# A minibinder for an invasion associated locus B protein

A proline sits in one of this target's strands, between a lysine and an isoleucine. Its ring is nonpolar and its backbone nitrogen cannot donate a hydrogen bond, which sets it apart from ordinary strand residues. The target is an invasion associated locus B family protein from Paracoccus, or possibly one domain of it.

Target sequence: MKKLGRISIWVMCIALPASSLVTPKAHAWELGKAADSAWTAESSDGIRLRFSCSRGTGRLSMMLTDLSKGADLSAPLASIEASESLMLTIQLPDGRTSRKPIASFNEQGSVAAEIPAGSFDLEAFANGQSLILEDVGTARALFRSGMKGTGAARLAFSERCGI

The binder is a helical miniprotein of 91 residues, and it begins without a reliably modelled position on the target.

Starting design: DQEEQAAEILREMRELKRLIQRAYRRARGNARKQRRFARYLRQIEYLMRFYLEDIPELLREGDDAQIEELLAYLRYFIRRLRAKVRELQRQ

Predicted starting complex, target first:
């Protein structure tokens, strides 16, 4: 069986122990930190979702980027107008969901948003099981992932950005 | 007080929905405009559904600062959508 999504096995996640690579591995969200800023990102099916913050802004910046270079003729980010109203859904392990409508805009082929930190459910982000970002106008999923590593990202956002 | 702000937001959503519906009808003969207004209509209807399904619980259980930021964000979202509708009407 080929390793698809070969995000380095060495970065390591779960689903299948090292000798059990049959199911797609849960990839931990990447995390970067500086003195007064932090970011976290995850890639899935050629789409990258990134959240970042800087101290003093009170906001979480979101960027959704199509890394496939348009190989799919119906790539999710092909219509910027369809991406101007998004719904972020986080499924929690206890069966609850957290939903957040997001007003987004086009930034040079990416979909971006500036989200007031107080309106964003950072606890659901830290403790969620899965995350889906949908285009509301078409009900089309633009991004799906597990949420391994988002707890560390939440802590970094608190420590480095004060949110 | 926050319940009054939330009620005002719902009235604004209803007014915007009516504006989009009128704009859609006036765009008869322009299929491209009609498709875009239909998308905006879907967006406001989804936002109203979010309001009806999620806001009551948040008002009961959230702290005041979080609720205030959420309501301000919803007003921003509505204002942004209204601007897009008005811009498309002018084209």
């Amino acid at each position: 069986m080929k390793k698809l999504g070969r995000i380095s096995i060495w970065v390591m996640c779960i689903a299948l122990p090292a000798s059990s690579l049959v199911t797609p591995k849960a990839h931990a969200w990447e995390l970067g930190k500086a003195a007064d800023s932090a970011w976290t990102a995850e890639s899935s099916d050629g789409i990258r979702l990134r959240f970042s913050c800087s101290r003093g802004t009170g906001r979480l910046s979101m960027m959704l980027t199509d890394l496939s270079k348009g190989a799919d003729l119906s790539a999710p980010l092909a219509s910027i107008e369809a991406s101007e109203s998004l719904m972020l859904t986080i499924q929690l392990p206890d069966g609850r969901t957290s939903r957040k409508p997001i007003a987004s805009f086009n930034e040079q082929g990416s979909v971006a948003a500036e989200i007031p930190a107080g309106s964003f459910d950072l606890e659901a982000f830290a403790n969620g099981q899965s995350l889906i970002l949908e285009d509301v106008g078409t009900a089309r999923a633009l991004f799906r992932s597990g949420m391994k590593g988002t707890g560390a990202a939440r802590l970094a956002f608190s420590e480095r950005c004060g949110i | 007080d926050q319940e009054e702000q939330a009620a005002e937001i719902l009235r604004e959503m209803r007014e915007l929905k009516r504006l989009i519906q009128r704009a859609y009808r006036r765009a008869r003969g322009n299929a491209r405009k009609q498709r875009r207004f239909a998308r905006y209509l879907r967006q406001i209807e989804y936002l109203m559904r979010f309001y009806l399904e999620d806001i009551p619980e948040l008002l009961r259980e959230g702290d005041d600062a979080q609720i205030e930021e959420l309501l301000a964000y919803l007003r921003y979202f509505i204002r942004r959508l209204r601007a897009k509708v008005r811009e498309l009407q002018r084209q």

Every structure here is a model, and every verdict on binding comes from computation rather than experiment. Each variant is built on the best design so far, called the current lead, and compared with it.

## Along the binder's second and third helices

E69M+Y73G scores below the starting design. The mutations lie a turn apart on helix 3, where one removes a negative charge and the other strips away an aromatic side chain. Glycine also tends to destabilize helices, a possible cost here. Neither design docks convincingly, so no particular contact can be blamed.

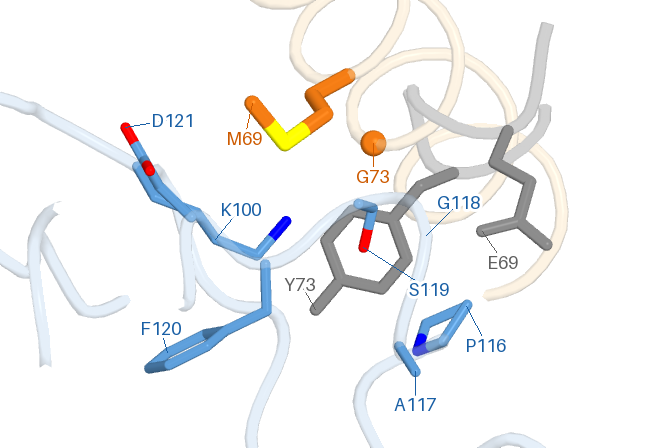
E69M+Y73G near target Lys100, Pro116 and Ser119, with old side chains in gray, new ones in orange and target residues in blue. These views use one predicted model apiece and draw its polar contacts as dashes; the text counts only contacts that most of the models share.

Y46N+Y76S is predicted to weaken binding. A tyrosine on helix 2 and another on helix 3 give way to small polar residues. The binder's placement remains uncertain, but the pair plainly offers less surface to bury.

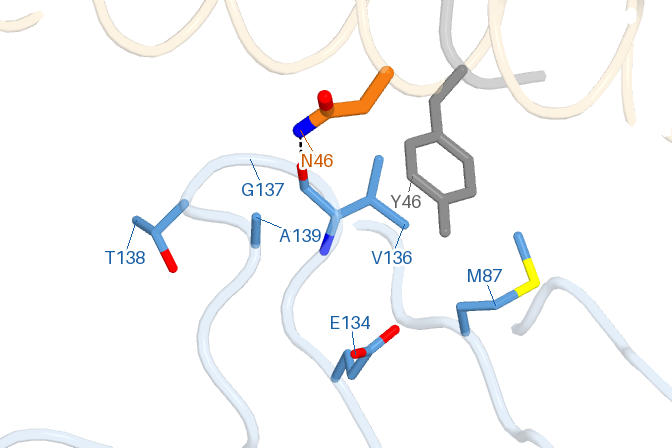
Y46N with target Met87, Glu134, Val136 and Ala139.

With F50G+R80E, computed binding goes down. Helix 2 loses a phenyl ring and gains a flexible glycine, while a charge on helix 3 flips from positive to negative. Either could be costly, and there is no dependable model of the complex to tell them apart.

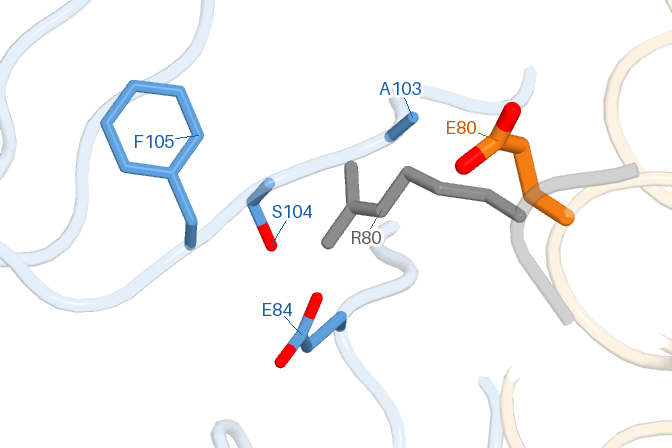
R80E with target Glu84, Ala103 and Phe105.

R42V+R80V underperforms in silico. Each helix trades a long, charged arginine for valine, whose branching close to the backbone suits helices poorly. The contacts are too uncertain to show whether charge or shape matters more.

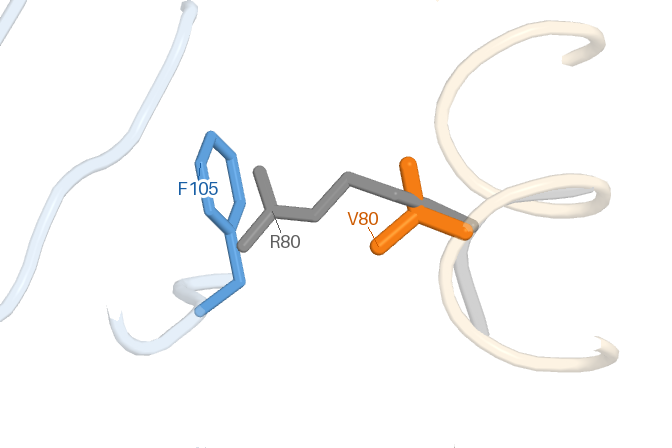
R80V beside target Phe105, with the earlier binder superimposed on the variant's pose.

The variant Y73Q+R80L scores below the current lead. Both substitutes are comfortable in a helix, but helix 3 gives up a ring and a positive charge. No interface is resolved, though this second replacement of binder Tyr73 hints that a ring may be useful there.

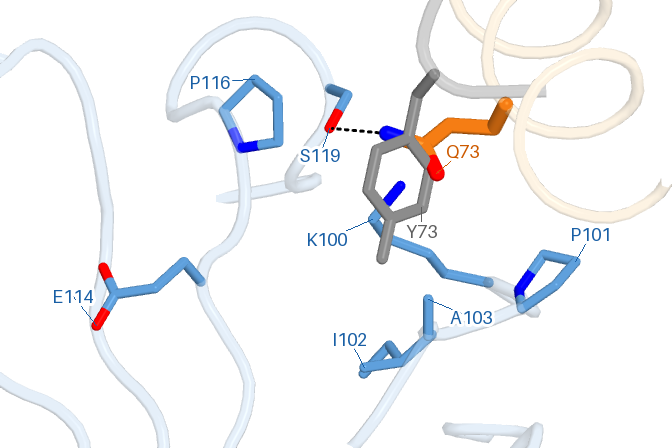
Y73Q with target Lys100, Pro101, Ile102 and Ala103.

R39P+D54V is predicted to be deleterious. It removes charges at widely separated points on helix 2 and inserts a proline, which interrupts helical hydrogen bonding. A distorted helix is a reasonable guess, although the unsettled models cannot confirm it.

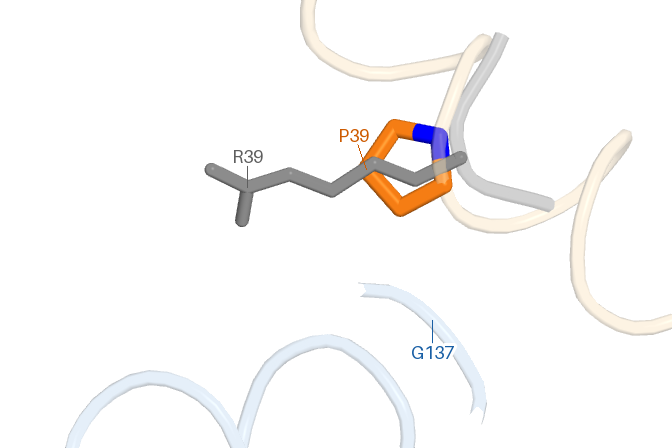
R39P near target Gly137, with the earlier binder overlaid on the variant's pose.

Computed binding falls with R42W+F50L. On helix 2, a bulky indole replaces an arginine, and a smaller aliphatic side chain replaces a phenyl ring. The binder still finds no definite seat, so adding a large aromatic residue is not enough in this combination.

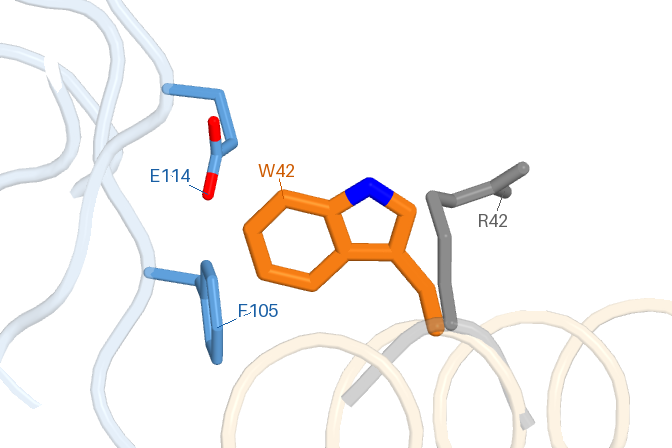
R42W with target Phe105 and Glu114, the earlier binder being placed on the variant's pose.

R42Q+R80L is also predicted to weaken binding. The two arginines previously changed to valine now become residues that favor helices. Since this pair fares poorly too, lost charge or reach may be a better explanation than valine's shape, though no trustworthy contacts support that inference.

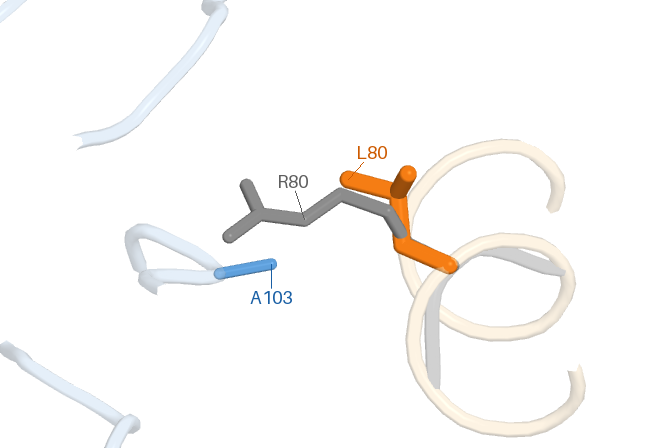
R80L beside target Ala103, with the earlier binder superimposed on the variant's pose.

## Ring-bearing positions and the binder's Arg80

The single mutation F77H underperforms the current lead in silico. Histidine keeps a ring at this helix 3 position but makes it smaller and more polar. The position seems to prefer phenylalanine, whether for the binder's own folding or for meeting the target; the uncertain docking leaves that open.

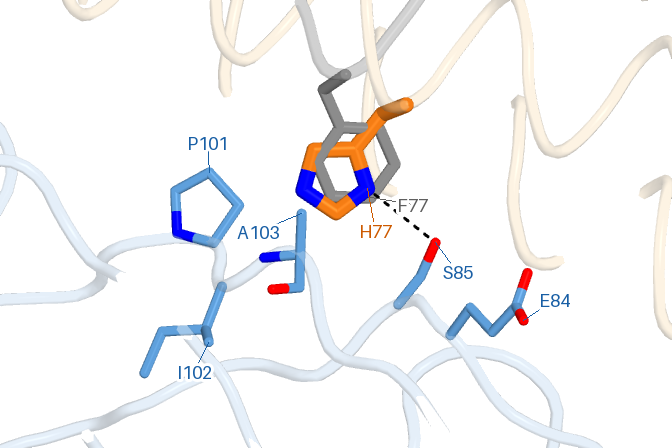
F77H with target Glu84, Ser85, Pro101 and Ile102.

For Y40H+R80L, the predicted effect is deleterious. A helix 2 tyrosine shrinks to histidine, and leucine again takes the charge off position 80. With no clear bound arrangement before or after, the cost cannot be assigned to either.

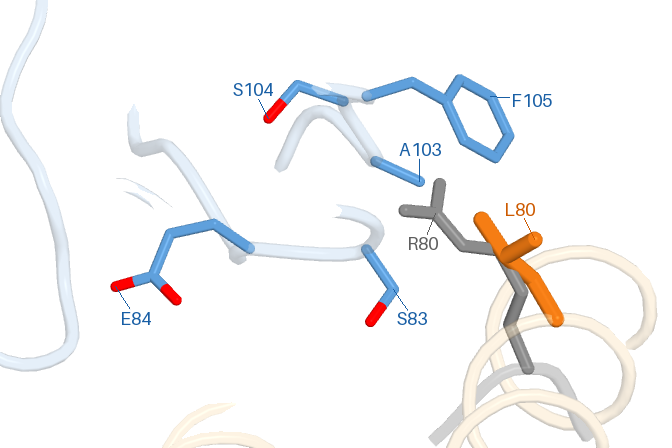
R80L with target Ser83, Glu84, Ala103 and Phe105.

Y76N+R80M scores below the current lead. Methionine retains much of arginine's length and flexibility without its charge, while asparagine removes the ring a turn earlier on helix 3. No credible contacts emerge, but neither pair that makes binder Tyr76 small and polar has helped.

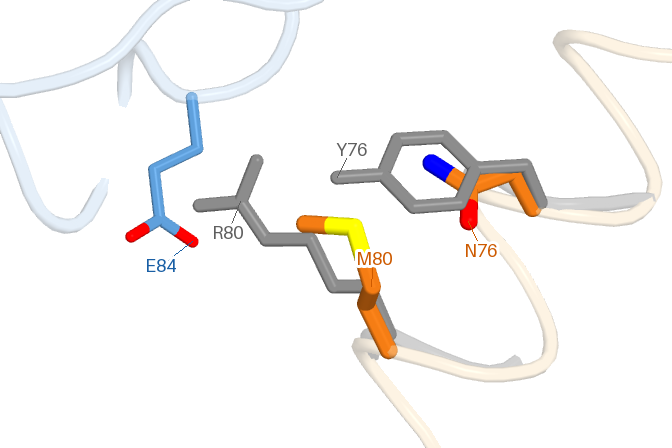
Y76N+R80M near target Glu84, with the earlier binder overlaid on the variant's pose.

E53N+R80Y lowers computed binding. It neutralizes an acid on helix 2, places a ring on helix 3, and leaves the docking unresolved. Acidic, aliphatic and aromatic substitutes for binder Arg80 have now all appeared in poorer variants. That suggests the arginine is useful, though a second mutation accompanies it every time.

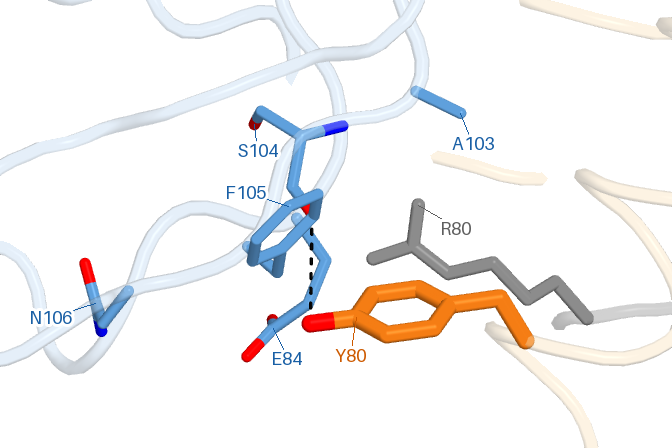
R80Y with target Glu84, Ala103, Phe105 and Asn106.

## The middle of helix 2 and its helix 3 partners

L47Q is predicted to weaken binding. This lone mutation puts a polar amide in place of a hydrocarbon side chain on helix 2. Its target neighbors cannot be identified with confidence, but the result suggests that the position needs nonpolar character.

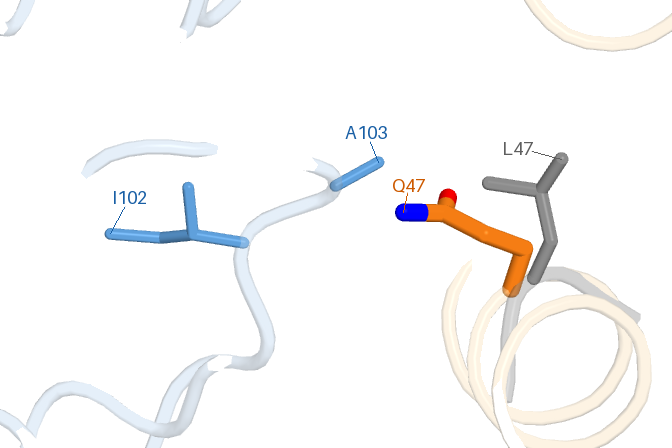
L47Q near target Ile102 and Ala103, with the earlier binder placed on the variant's pose.

The pair L47E+L70F underperforms in silico. Position 47 now carries a full charge, and a helix 3 leucine grows into phenylalanine. The outcome fits a dislike of polar groups at 47, but the added ring could also contribute, and the complex is again poorly defined. The starting design remains the current lead.

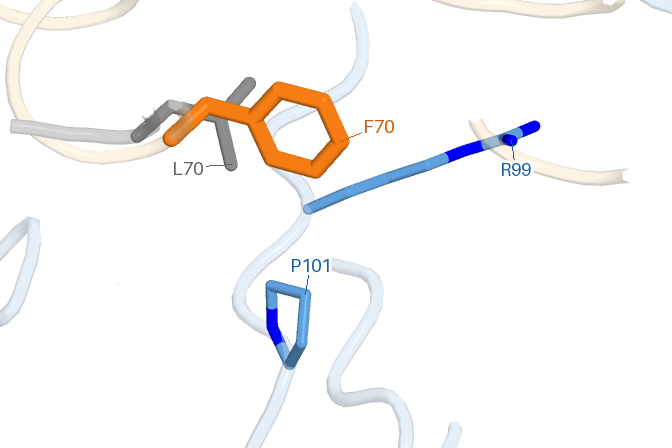
L70F with target Arg99 and Pro101, the earlier binder being overlaid on the variant's pose.

Q43E+E69D outperforms the current lead in silico and takes its place. Helix 2 gains a negative charge, while the acid on helix 3 becomes one carbon shorter. For the first time, the binder settles into a well-defined position. Its Glu43 hydrogen-bonds to target Ser85 and rests against that serine and Val136, while its Asp69 lies against target Gly118, at the helical part of the site.

A carboxylate is a good acceptor for a serine hydroxyl, and a short side chain may fit more easily against glycine. Both are plausible contributions, but the mutations arrive together and share the credit.

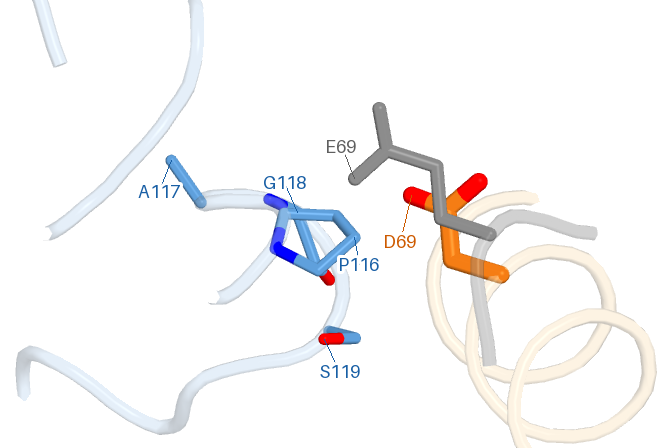
E69D with target Pro116, Ala117, Gly118 and Ser119.

With E43Y+D69N, computed binding drops sharply. The well-defined docking disappears, and with it the evidence for contacts with target Ser85, Val136 and Gly118. Tyrosine may be too bulky at binder position 43. Asparagine is about the size of aspartate, so any cost at 69 probably reflects charge or hydrogen bonding. The two effects cannot be separated, and the current lead keeps both acids.

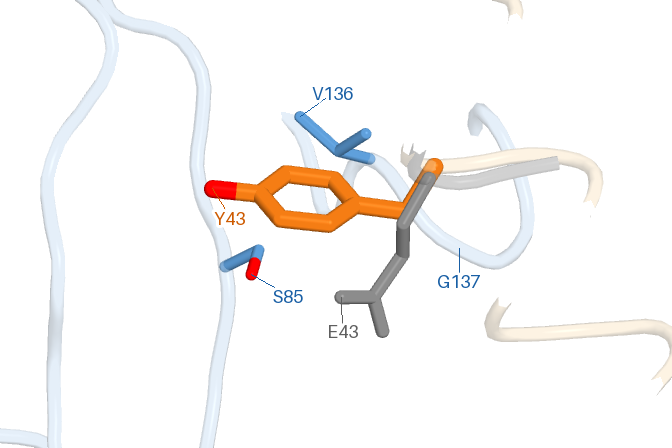
E43Y with target Ser85, Val136 and Gly137, the variant being superimposed on the earlier design's pose.

## The target surface around Pro101 and Val136

D63S+Y73F scores far above the current lead, and both mutations are carried forward. In a binder loop, Asp63 has no consistent target partner, and its replacement serine only grazes Gly118. More changes at position 73. The tyrosine lies against target Lys100, Ile102 and Pro116 and hydrogen-bonds to the backbone of Ala103. Phenylalanine, lacking the hydroxyl, gives up that bond and sits on Pro101, Ile102 and Ala103, a nonpolar stretch of strand well suited to a plain ring.

Helix 2 shifts its contacts too. Binder Leu47 moves from target Pro101 to Val136, Tyr46 reaches Ala139, and Glu43 leaves Ser85 and gains Gly137. The Ser85 hydrogen bond therefore appears dispensable. Better nonpolar packing may explain the predicted gain, and would fit the poorer variants with glycine or glutamine at 73, but Y73F is never tested apart from D63S.

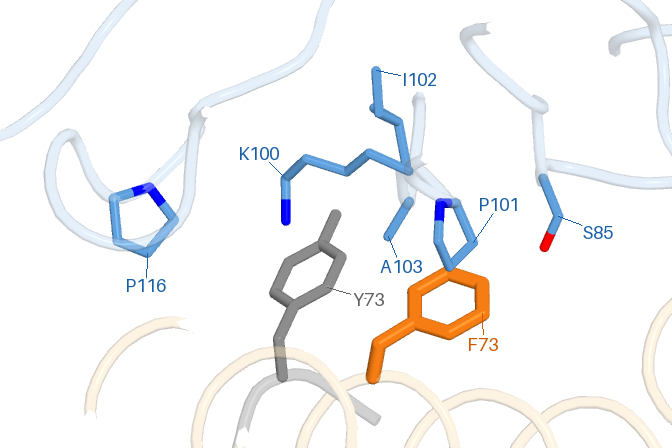
Y73F with target Lys100, Pro101, Ile102, Ala103 and Pro116.

L47M is predicted to strengthen binding and becomes the current lead. Leucine and methionine both lean on target Val136, and elsewhere a salt bridge between binder Lys84 and target Glu84 is lost, so the contacts alone do not explain the gain. Methionine's flexible, unbranched chain may fit the valine better. It also stays nonpolar, unlike the glutamine and glutamate tried here earlier.

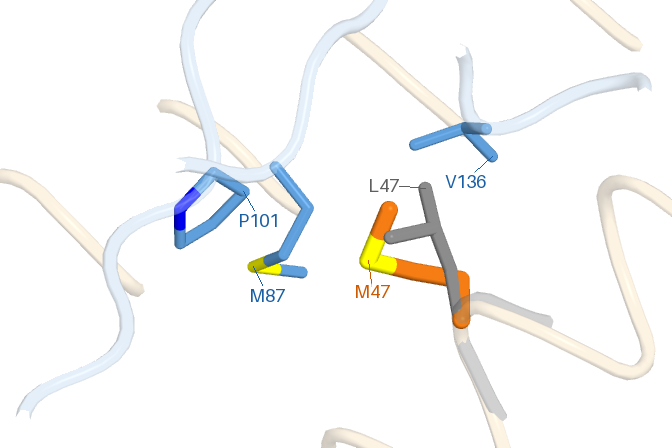
L47M with target Met87, Pro101 and Val136.

## The interface as a whole

The best design overall carries Q43E+L47M+D63S+E69D+Y73F. It scores far above the starting design, and its interface is predicted with confidence.

Final design: DQEEQAAEILREMRELKRLIQRAYRRARGNARKQRRFARYLREIEYMMRFYLEDIPELLREGSDAQIEDLLAFLRYFIRRLRAKVRELQRQ

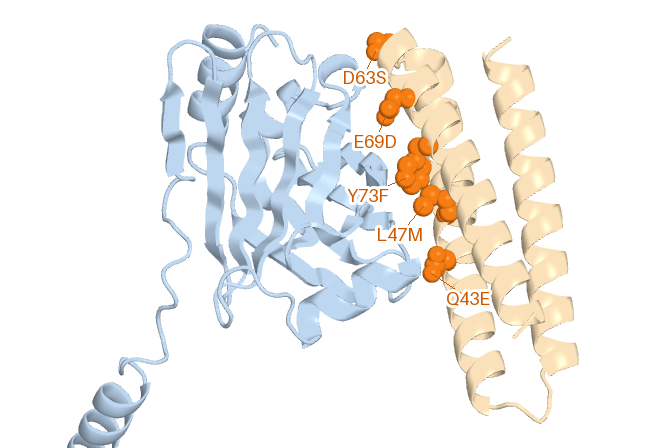
The final complex, with the target in pale blue, the binder in pale orange and side chains that differ from the start as orange spheres.

The predictions favor a nonpolar center presented by two intact helices. Binder Phe73 covers target Pro101, Ile102 and Ala103, supported by Leu70 on Pro101 and Tyr76 on Ala103. Binder Phe50 spans target Met87, Arg99 and Pro101. Met47 meets target Val136, and Tyr46 lies over Met87, Val136 and Ala139 while hydrogen-bonding to Glu134.

Around that center, the models favor complementary charges. Binder Glu53 and Asp54 pair with target Arg99. Binder Asp69 pairs with target Lys100 and hydrogen-bonds to Ser119, while Arg39 and Arg80 form salt bridges with target Asp135 and Glu84, respectively. Binder Glu43 fits against target Ser83 and Gly137 without a salt bridge. These contacts may explain several early losses, although most of these positions were changed only in pairs.

The predictions thus favor rings at binder positions 46, 50, 73 and 76, phenylalanine over histidine at 77, a flexible nonpolar side chain at 47, a short acid at 69, acids at 43, 53 and 54, and arginines at 39 and 80. They argue against polar residues at 47, replacing the central rings with small side chains, removing the paired charges, and putting glycine or proline into the contacting helices.